The target was ethanolamine utilization protein.

Target sequence: MNVQQLQQLIQEIVTTFVQPKKRLLIVHPHTTISLKQMETLSSYCTVEEWQEGTDATNIPQMFYDAIVFLEVDQVFIIASAQGLPNSPATLFLADLLLRGEPAVLVPQQKMAEVMTAKQPNAYSSMLQKHMESLKTFGCDLQLFSQLIPSIKATRQDLSFADQQTVYITEEMIRTFQGQQLVIPATTRLTPLALDVLQEKGITIQRK

Starting minibinder sequence: MSEYEKRLFEFKKKVLEGTLSEEEMEKETEKFFLIYLMLMSRYIDSGSEEDYEEAMNFIIFLLKVVQKYERIQKAKEAAQ

Computed backbone of the complex, before any changes:
Amino acid sequence: MNVQQLQQLIQEIVTTFVQPKKRLLIVHPHTTISLKQMETLSSYCTVEEWQEGTDATNIPQMFYDAIVFLEVDQVFIIASAQGLPNSPATLFLADLLLRGEPAVLVPQQKMAEVMTAKQPNAYSSMLQKHMESLKTFGCDLQLFSQLIPSIKATRQDLSFADQQTVYITEEMIRTFQGQQLVIPATTRLTPLALDVLQEKGITIQRK
Amino acid sequence: MSEYEKRLFEFKKKVLEGTLSEEEMEKETEKFFLIYLMLMSRYIDSGSEEDYEEAMNFIIFLLKVVQKYERIQKAKEAAQ
Repeated sequence: MNVQQLQQLIQEIVTTFVQPKKRLLIVHPHTTISLKQMETLSSYCTVEEWQEGTDATNIPQMFYDAIVFLEVDQVFIIASAQGLPNSPATLFLADLLLRGEPAVLVPQQKMAEVMTAKQPNAYSSMLQKHMESLKTFGCDLQLFSQLIPSIKATRQDLSFADQQTVYITEEMIRTFQGQQLVIPATTRLTPLALDVLQEKGITIQRK
Repeated sequence: MSEYEKRLFEFKKKVLEGTLSEEEMEKETEKFFLIYLMLMSRYIDSGSEEDYEEAMNFIIFLLKVVQKYERIQKAKEAAQ
């Protein structure tokens, strides 16, 4: 079976079966507020805490739907926008940005107010410029309330276009080491694959 | 991260490096698909939500790797 045929079969499975909750990697300052935010997020998705000092090369980013920095303060924003990381968390963000990986930043209340201010003074305008720099670097600055709908949304980047009928072949079944084959109700098997299933005593579970 | 997920992460690195032949890519993708089928079989035996999540996360990650490979191949063909 070539790669395109395997991809179509894999995609049929992913779109047919109930997808698990989204997975987030969370970087947060362990304040009362950020712990409460973690509690809230855990009711909508699987949250994993970033272990301080773990760099981006040792984190398989593809296994997370997002990497989220909670309660980002003024020092974090300025240091990161200027490319002058000064903490383990700002170093981790810098490493992600150097690799072209996206990051979600949730500012603490004071910075959220600066971010949404319609008539900033000279000082808050300077902070807004730093926030715009972070956006151009690939950061997504969101309010915590905006994060919840994005977590609840279906993973749409996994779906797409033309599907051809793809069959599970006897060769695949000969290699299979399980006793139960779990496949979508619409997935087809070749006549020879069905014969091999019976020969090996493998049962089919269709969902 | 499970041992199977570590192997899948290593597979992604090879895809990004472009060091796999087309035949190797086919064999590796099929191997990981068979691992998914085994993980799903474990879920049926156990009834565990953790086993379901492991199987489904694995196949979602495998899909992302295969999609990345196809994008890289299309980009190479367009550059010729």

Every structure and outcome described here was predicted by computer rather than measured.

The first candidate was K12->Y + F61->G. Binder K12, in helix 1, rested on target M62, while binder F61, in helix 3, lay against target M62 and F63. The edited form was predicted to grip the target more tightly, and it became the working design. Y12 kept the M62 contact, reached target Q61 and hydrogen-bonded to target E101, while G61 hardly met the target. Tyrosine's ring and hydroxyl plausibly suit this mixed polar and nonpolar patch, though removing the phenylalanine may also have mattered.

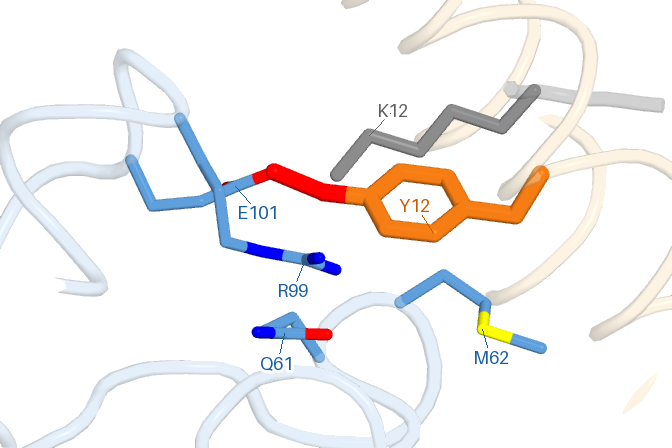
K12->Y beside target Q61, M62 and E101, with the old side chain gray, the new one orange and target residues blue. Each close-up shows one of several predicted models, with close polar atoms joined by dashes; some don't hold up in repeat predictions, and the text doesn't count them.

Y12->V replaced that tyrosine, which touched target Q61, M62 and E101. With valine in place, predicted binding was weaker than for the working design, so Y12 stayed. V12 reached only M62. A short side chain with no hydroxyl cannot span the patch, which suggests the tyrosine was contributing in its own right.

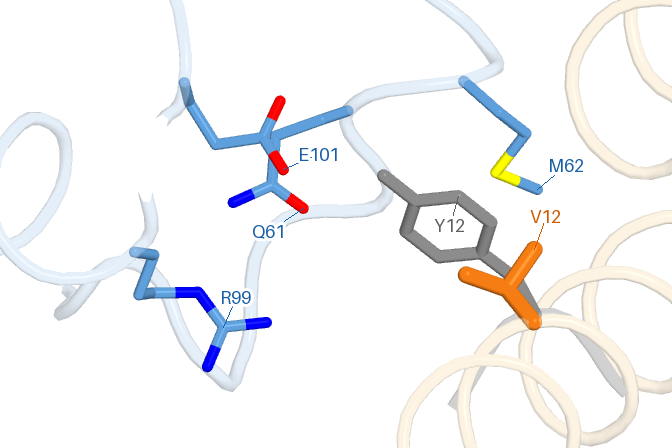
Y12->V beside target Q61, M62 and E101.

In E22->F + M56->T, binder E22 had grazed target V3, and binder M56 had leaned on target F17 and P20. The computed affinity fell sharply, and the pair was dropped. The binder could not be placed reliably, leaving no new contacts to interpret. Threonine may be too short and polar for that patch, but either edit could be responsible.

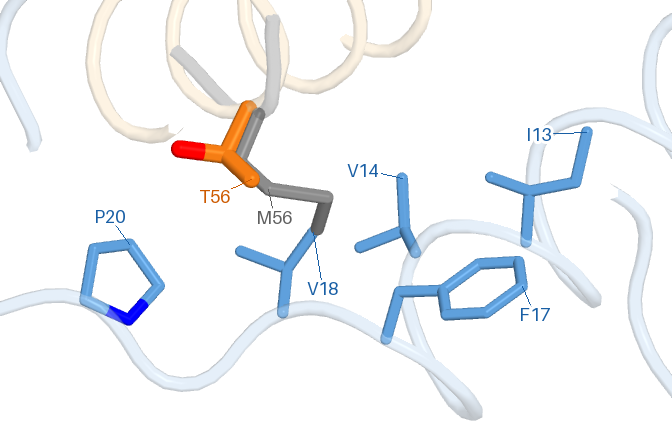
M56->T near target F17, V18 and P20.

E5->Y changed a helix 1 residue lying against target F63. This candidate was expected to bind much like the working design and was not kept. Y5 touched target M62 and F63 and hydrogen-bonded to the M62 backbone, but binder M1 and L8 lost contact with F63. The gains and losses may have cancelled.

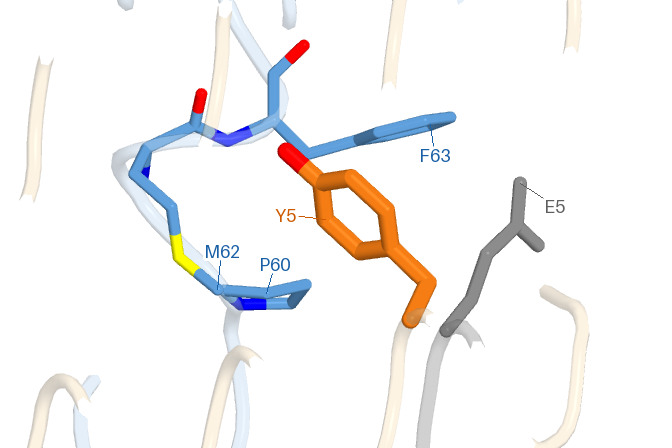
E5->Y beside target P60, M62 and F63.

Q67->E altered a helix 3 residue that only brushed target Q7 and Q11. Here the edit lowered predicted binding and was discarded. E67 brushed the same residues, so its direct contacts do not explain the loss. Charge repulsion might: target D157 lay nearby, and elsewhere binder E30 now sat close to target E171.

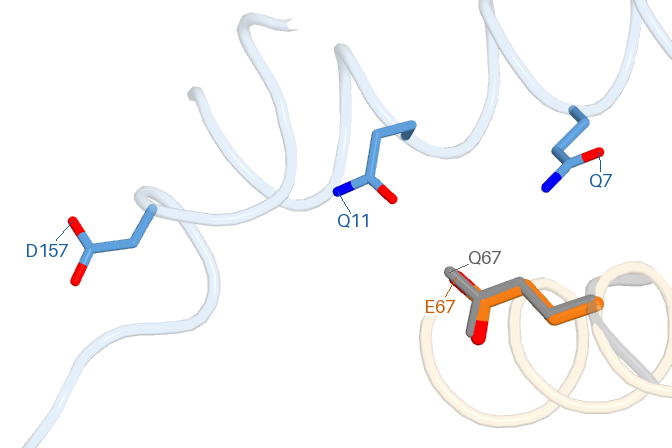
Q67->E near target Q7, Q11 and D157.

F33->I came next, in helix 2, where the ring nestled among target L9, I10, I13 and M172. The isoleucine form was modelled as gripping more tightly and became the working design. I33 gave up I13 but held the rest, and binder E70 gained contact with target V3. A smaller, still hydrophobic side chain may have let the helices settle together more comfortably.

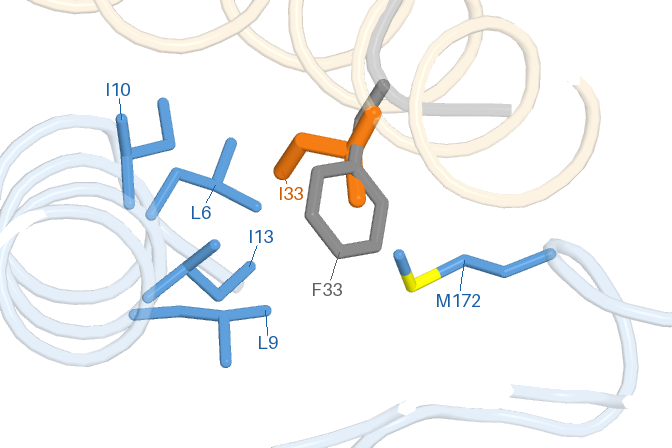
F33->I among target L9, I10, I13 and M172.

I44->L + I59->N changed two binder isoleucines, the former touching target V182 and the latter target I10, I13 and V14. With both in place, computed binding was far weaker, and neither was kept. L44 still met V182 and added target Q180. N59 hydrogen-bonded to the I10 backbone and touched I13, but lost V14. Burying a polar amide against a greasy helix face is the likelier cause, although the edits were not separated.

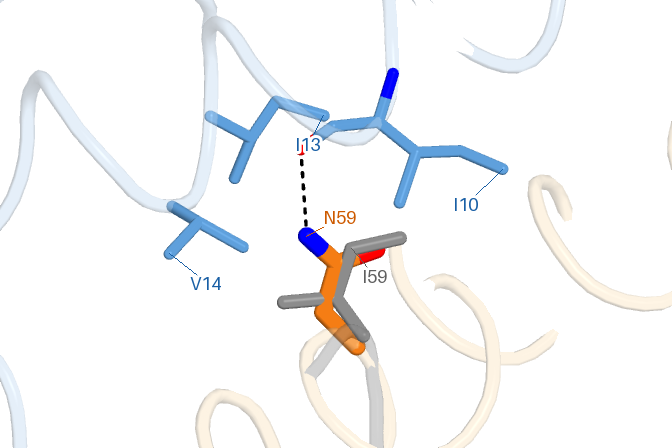
I59->N against target I10, I13 and V14.

In E5->A + L62->I, binder E5 had contacted target F63, and binder L62 target I10. Predicted affinity stayed about where it was, and the working design was unchanged. Both replacements kept those partners, suggesting that position 5 did not need its charge and that position 62 tolerated a similar hydrophobic shape.

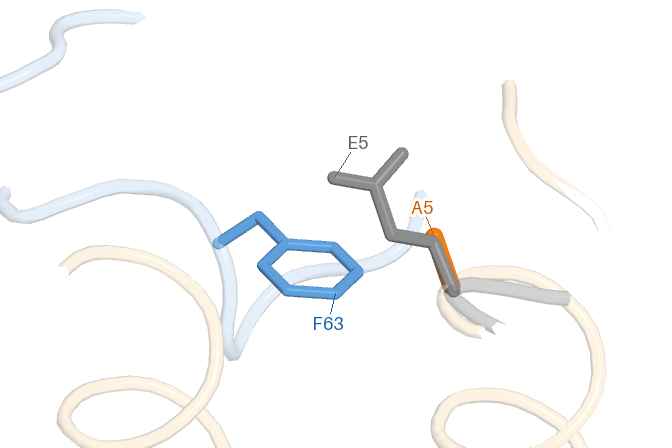
E5->A beside target F63.

V65->A + E70->K edited helix 3 where it met target M62 and V3, respectively. This candidate was predicted to bind about as well as the working design and was set aside. A65 lost steady contact with the target, while K70 kept V3 and added hydrogen bonds to target Q4 and Q7. The new bonds may have offset the lost packing, or neither change mattered much.

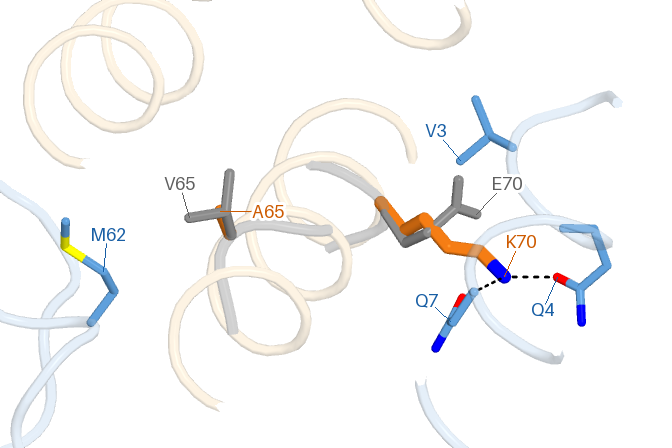
V65->A + E70->K with target V3, Q4, Q7 and M62.

Q67->R returned to the glutamine that skimmed target Q7, Q11 and, in this working design, D157. Here the edit kept modelled binding roughly steady and was not adopted. R67 hydrogen-bonded to Q11 and the D157 backbone. Such bonds often gain little because they replace bonds to water, which may be why arginine was merely tolerated where glutamate had hurt.

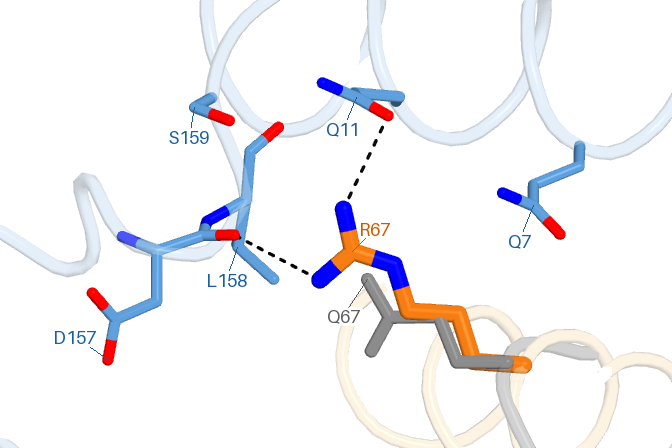
Q67->R near target Q7, Q11 and D157.

In I60->V + K68->A, binder I60 had pressed against target V14, P20 and R155. Binder K68 had hydrogen-bonded to the backbone of target G100 and formed a salt bridge with target E101. This form was predicted to grip far less tightly and was rejected. V60 no longer reached P20, and A68 had no lasting target contact. Trimming both side chains probably cost packing and charge pairing together, in unknown shares.

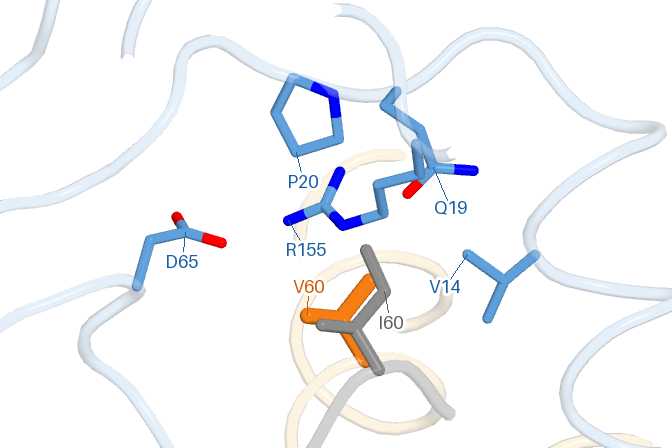
I60->V near target V14, P20 and R155.

M56->L + Y69->F replaced the binder methionine on target F17 and P20 and the binder tyrosine on target V3. With these in place, expected binding was much weaker, so the working design stood. Both new residues kept their partners, but binder Y12 lost target Q61, binder L37 lost target F176, and binder S41 lost its hydrogen bond to the target Q180 backbone. These mild-looking swaps may have shifted the whole binder.

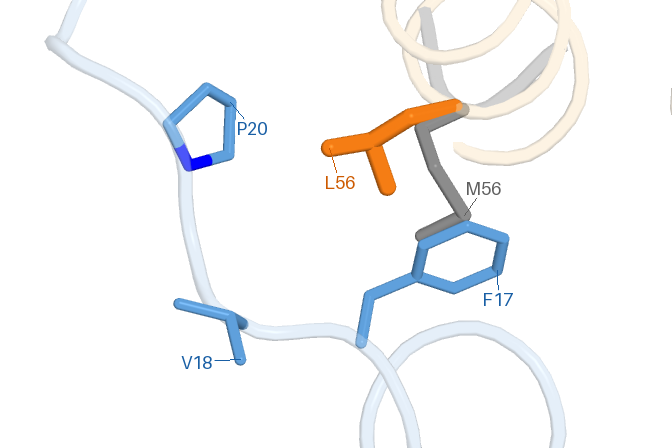
M56->L near target F17, V18 and P20, with the old binder laid onto the new pose.

K68->R changed the lysine that engaged target G100 and E101. Computed affinity held about level, and the lysine stayed. R68 preserved the E101 salt bridge and moved its hydrogen bond to the backbone of target R99, suggesting that either long, positive side chain can serve here.

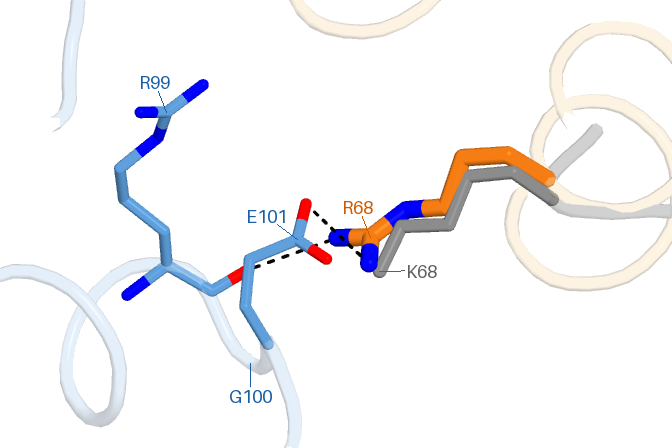
K68->R beside target R99, G100 and E101.

In Y43->M + M56->L, binder Y43 had scarcely reached target K207, while binder M56 sat on target F17 and P20. This candidate was predicted to bind far more loosely and was dropped. M43 made no stable contact. L56 kept its partners, but binder Y52 lost target V18, and binder I60 lost target P20 and R155. Every candidate replacing M56 had fared badly, hinting that its flexible, unbranched chain fits best, though it was never edited alone.

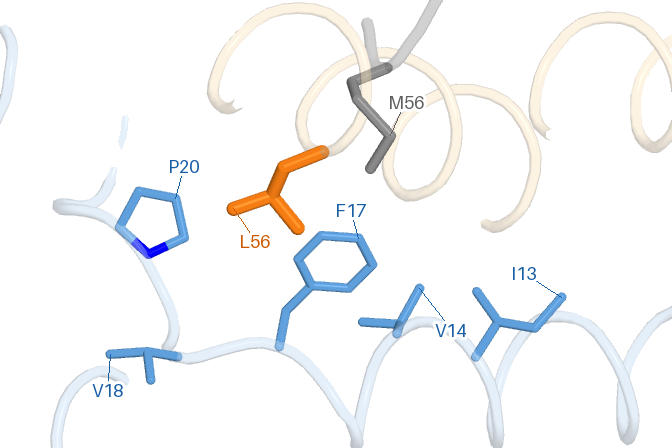
M56->L near target V14, F17, V18 and P20.

L34->G + D45->E edited helix 2, where L34 touched target T175 and F176 and D45 had no regular partner. Here the pair raised predicted binding and entered the working design. G34 only grazed target M172, and E45 target Q179. Meanwhile, binder E30 no longer sat close to the like charge of target E171, and it hydrogen-bonded to target T169. Removing the leucine may have allowed that adjustment, but neither edit can be credited alone.

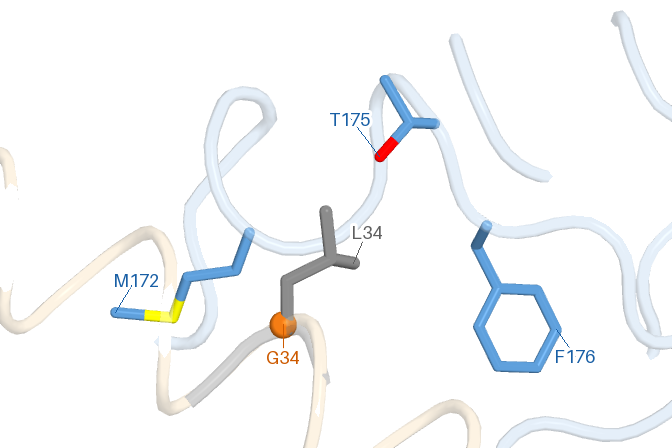
L34->G near target M172, T175 and F176.

Y36->M + Y69->I replaced binder tyrosines resting on target I13 and V3, respectively. The resulting form gripped far less tightly in the prediction and was not kept. M36 touched target I10 and I13, and I69 still met V3, while binder F9, M25 and E26 lost contact with target N58, V3 and L6, respectively. One or both rings may have helped hold the binder's helices in position.

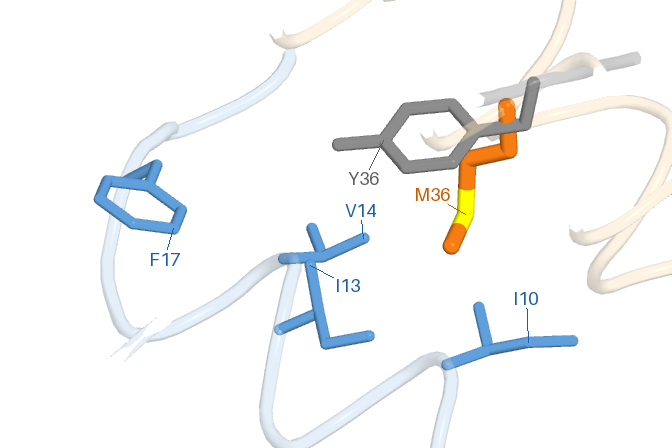
Y36->M near target I10, I13 and F17.

The best design overall carried K12->Y + F33->I + L34->G + D45->E + F61->G, and it was predicted to bind far better than the starting minibinder.

Final sequence: MSEYEKRLFEFYKKVLEGTLSEEEMEKETEKFIGIYLMLMSRYIESGSEEDYEEAMNFIIGLLKVVQKYERIQKAKEAAQ

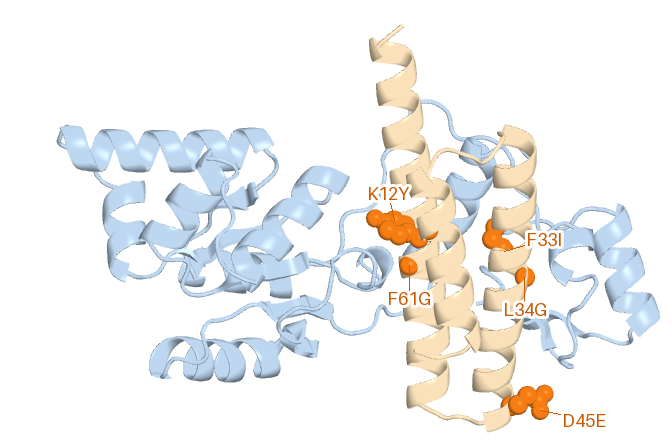
The final complex, with the target pale blue, the binder pale orange and side chains that differ from the start as orange spheres.

For this target, the predictions favor a close-fitting hydrophobic face against the target helix bearing I10, I13 and V14. Binder I33, Y36, I59, L62 and L63 supplied it, with isoleucine preferred to phenylalanine at 33. Binder M56 and I60 extended that face toward target F17 and P20, while binder L37, M40 and I44 covered the patch around target F176 and V182. Near target M62 and E101, the predictions favor tyrosine at binder position 12 and lysine or arginine at 68. Bulk was not always useful, since glycines at binder positions 34 and 61 each appeared in an improved pair.

On the binder, the predictions argue against valine at 12 and glutamate at 67. Less certainly, because the evidence came from paired edits, they discourage a polar residue at 59, shortening 60 and 68, and replacing M56, Y36 or Y69. Extra hydrogen bonds from positions 5, 67 and 70 came with no clear predicted gain, so preserving the fit of the whole interface appears to matter more than adding contacts at its edges.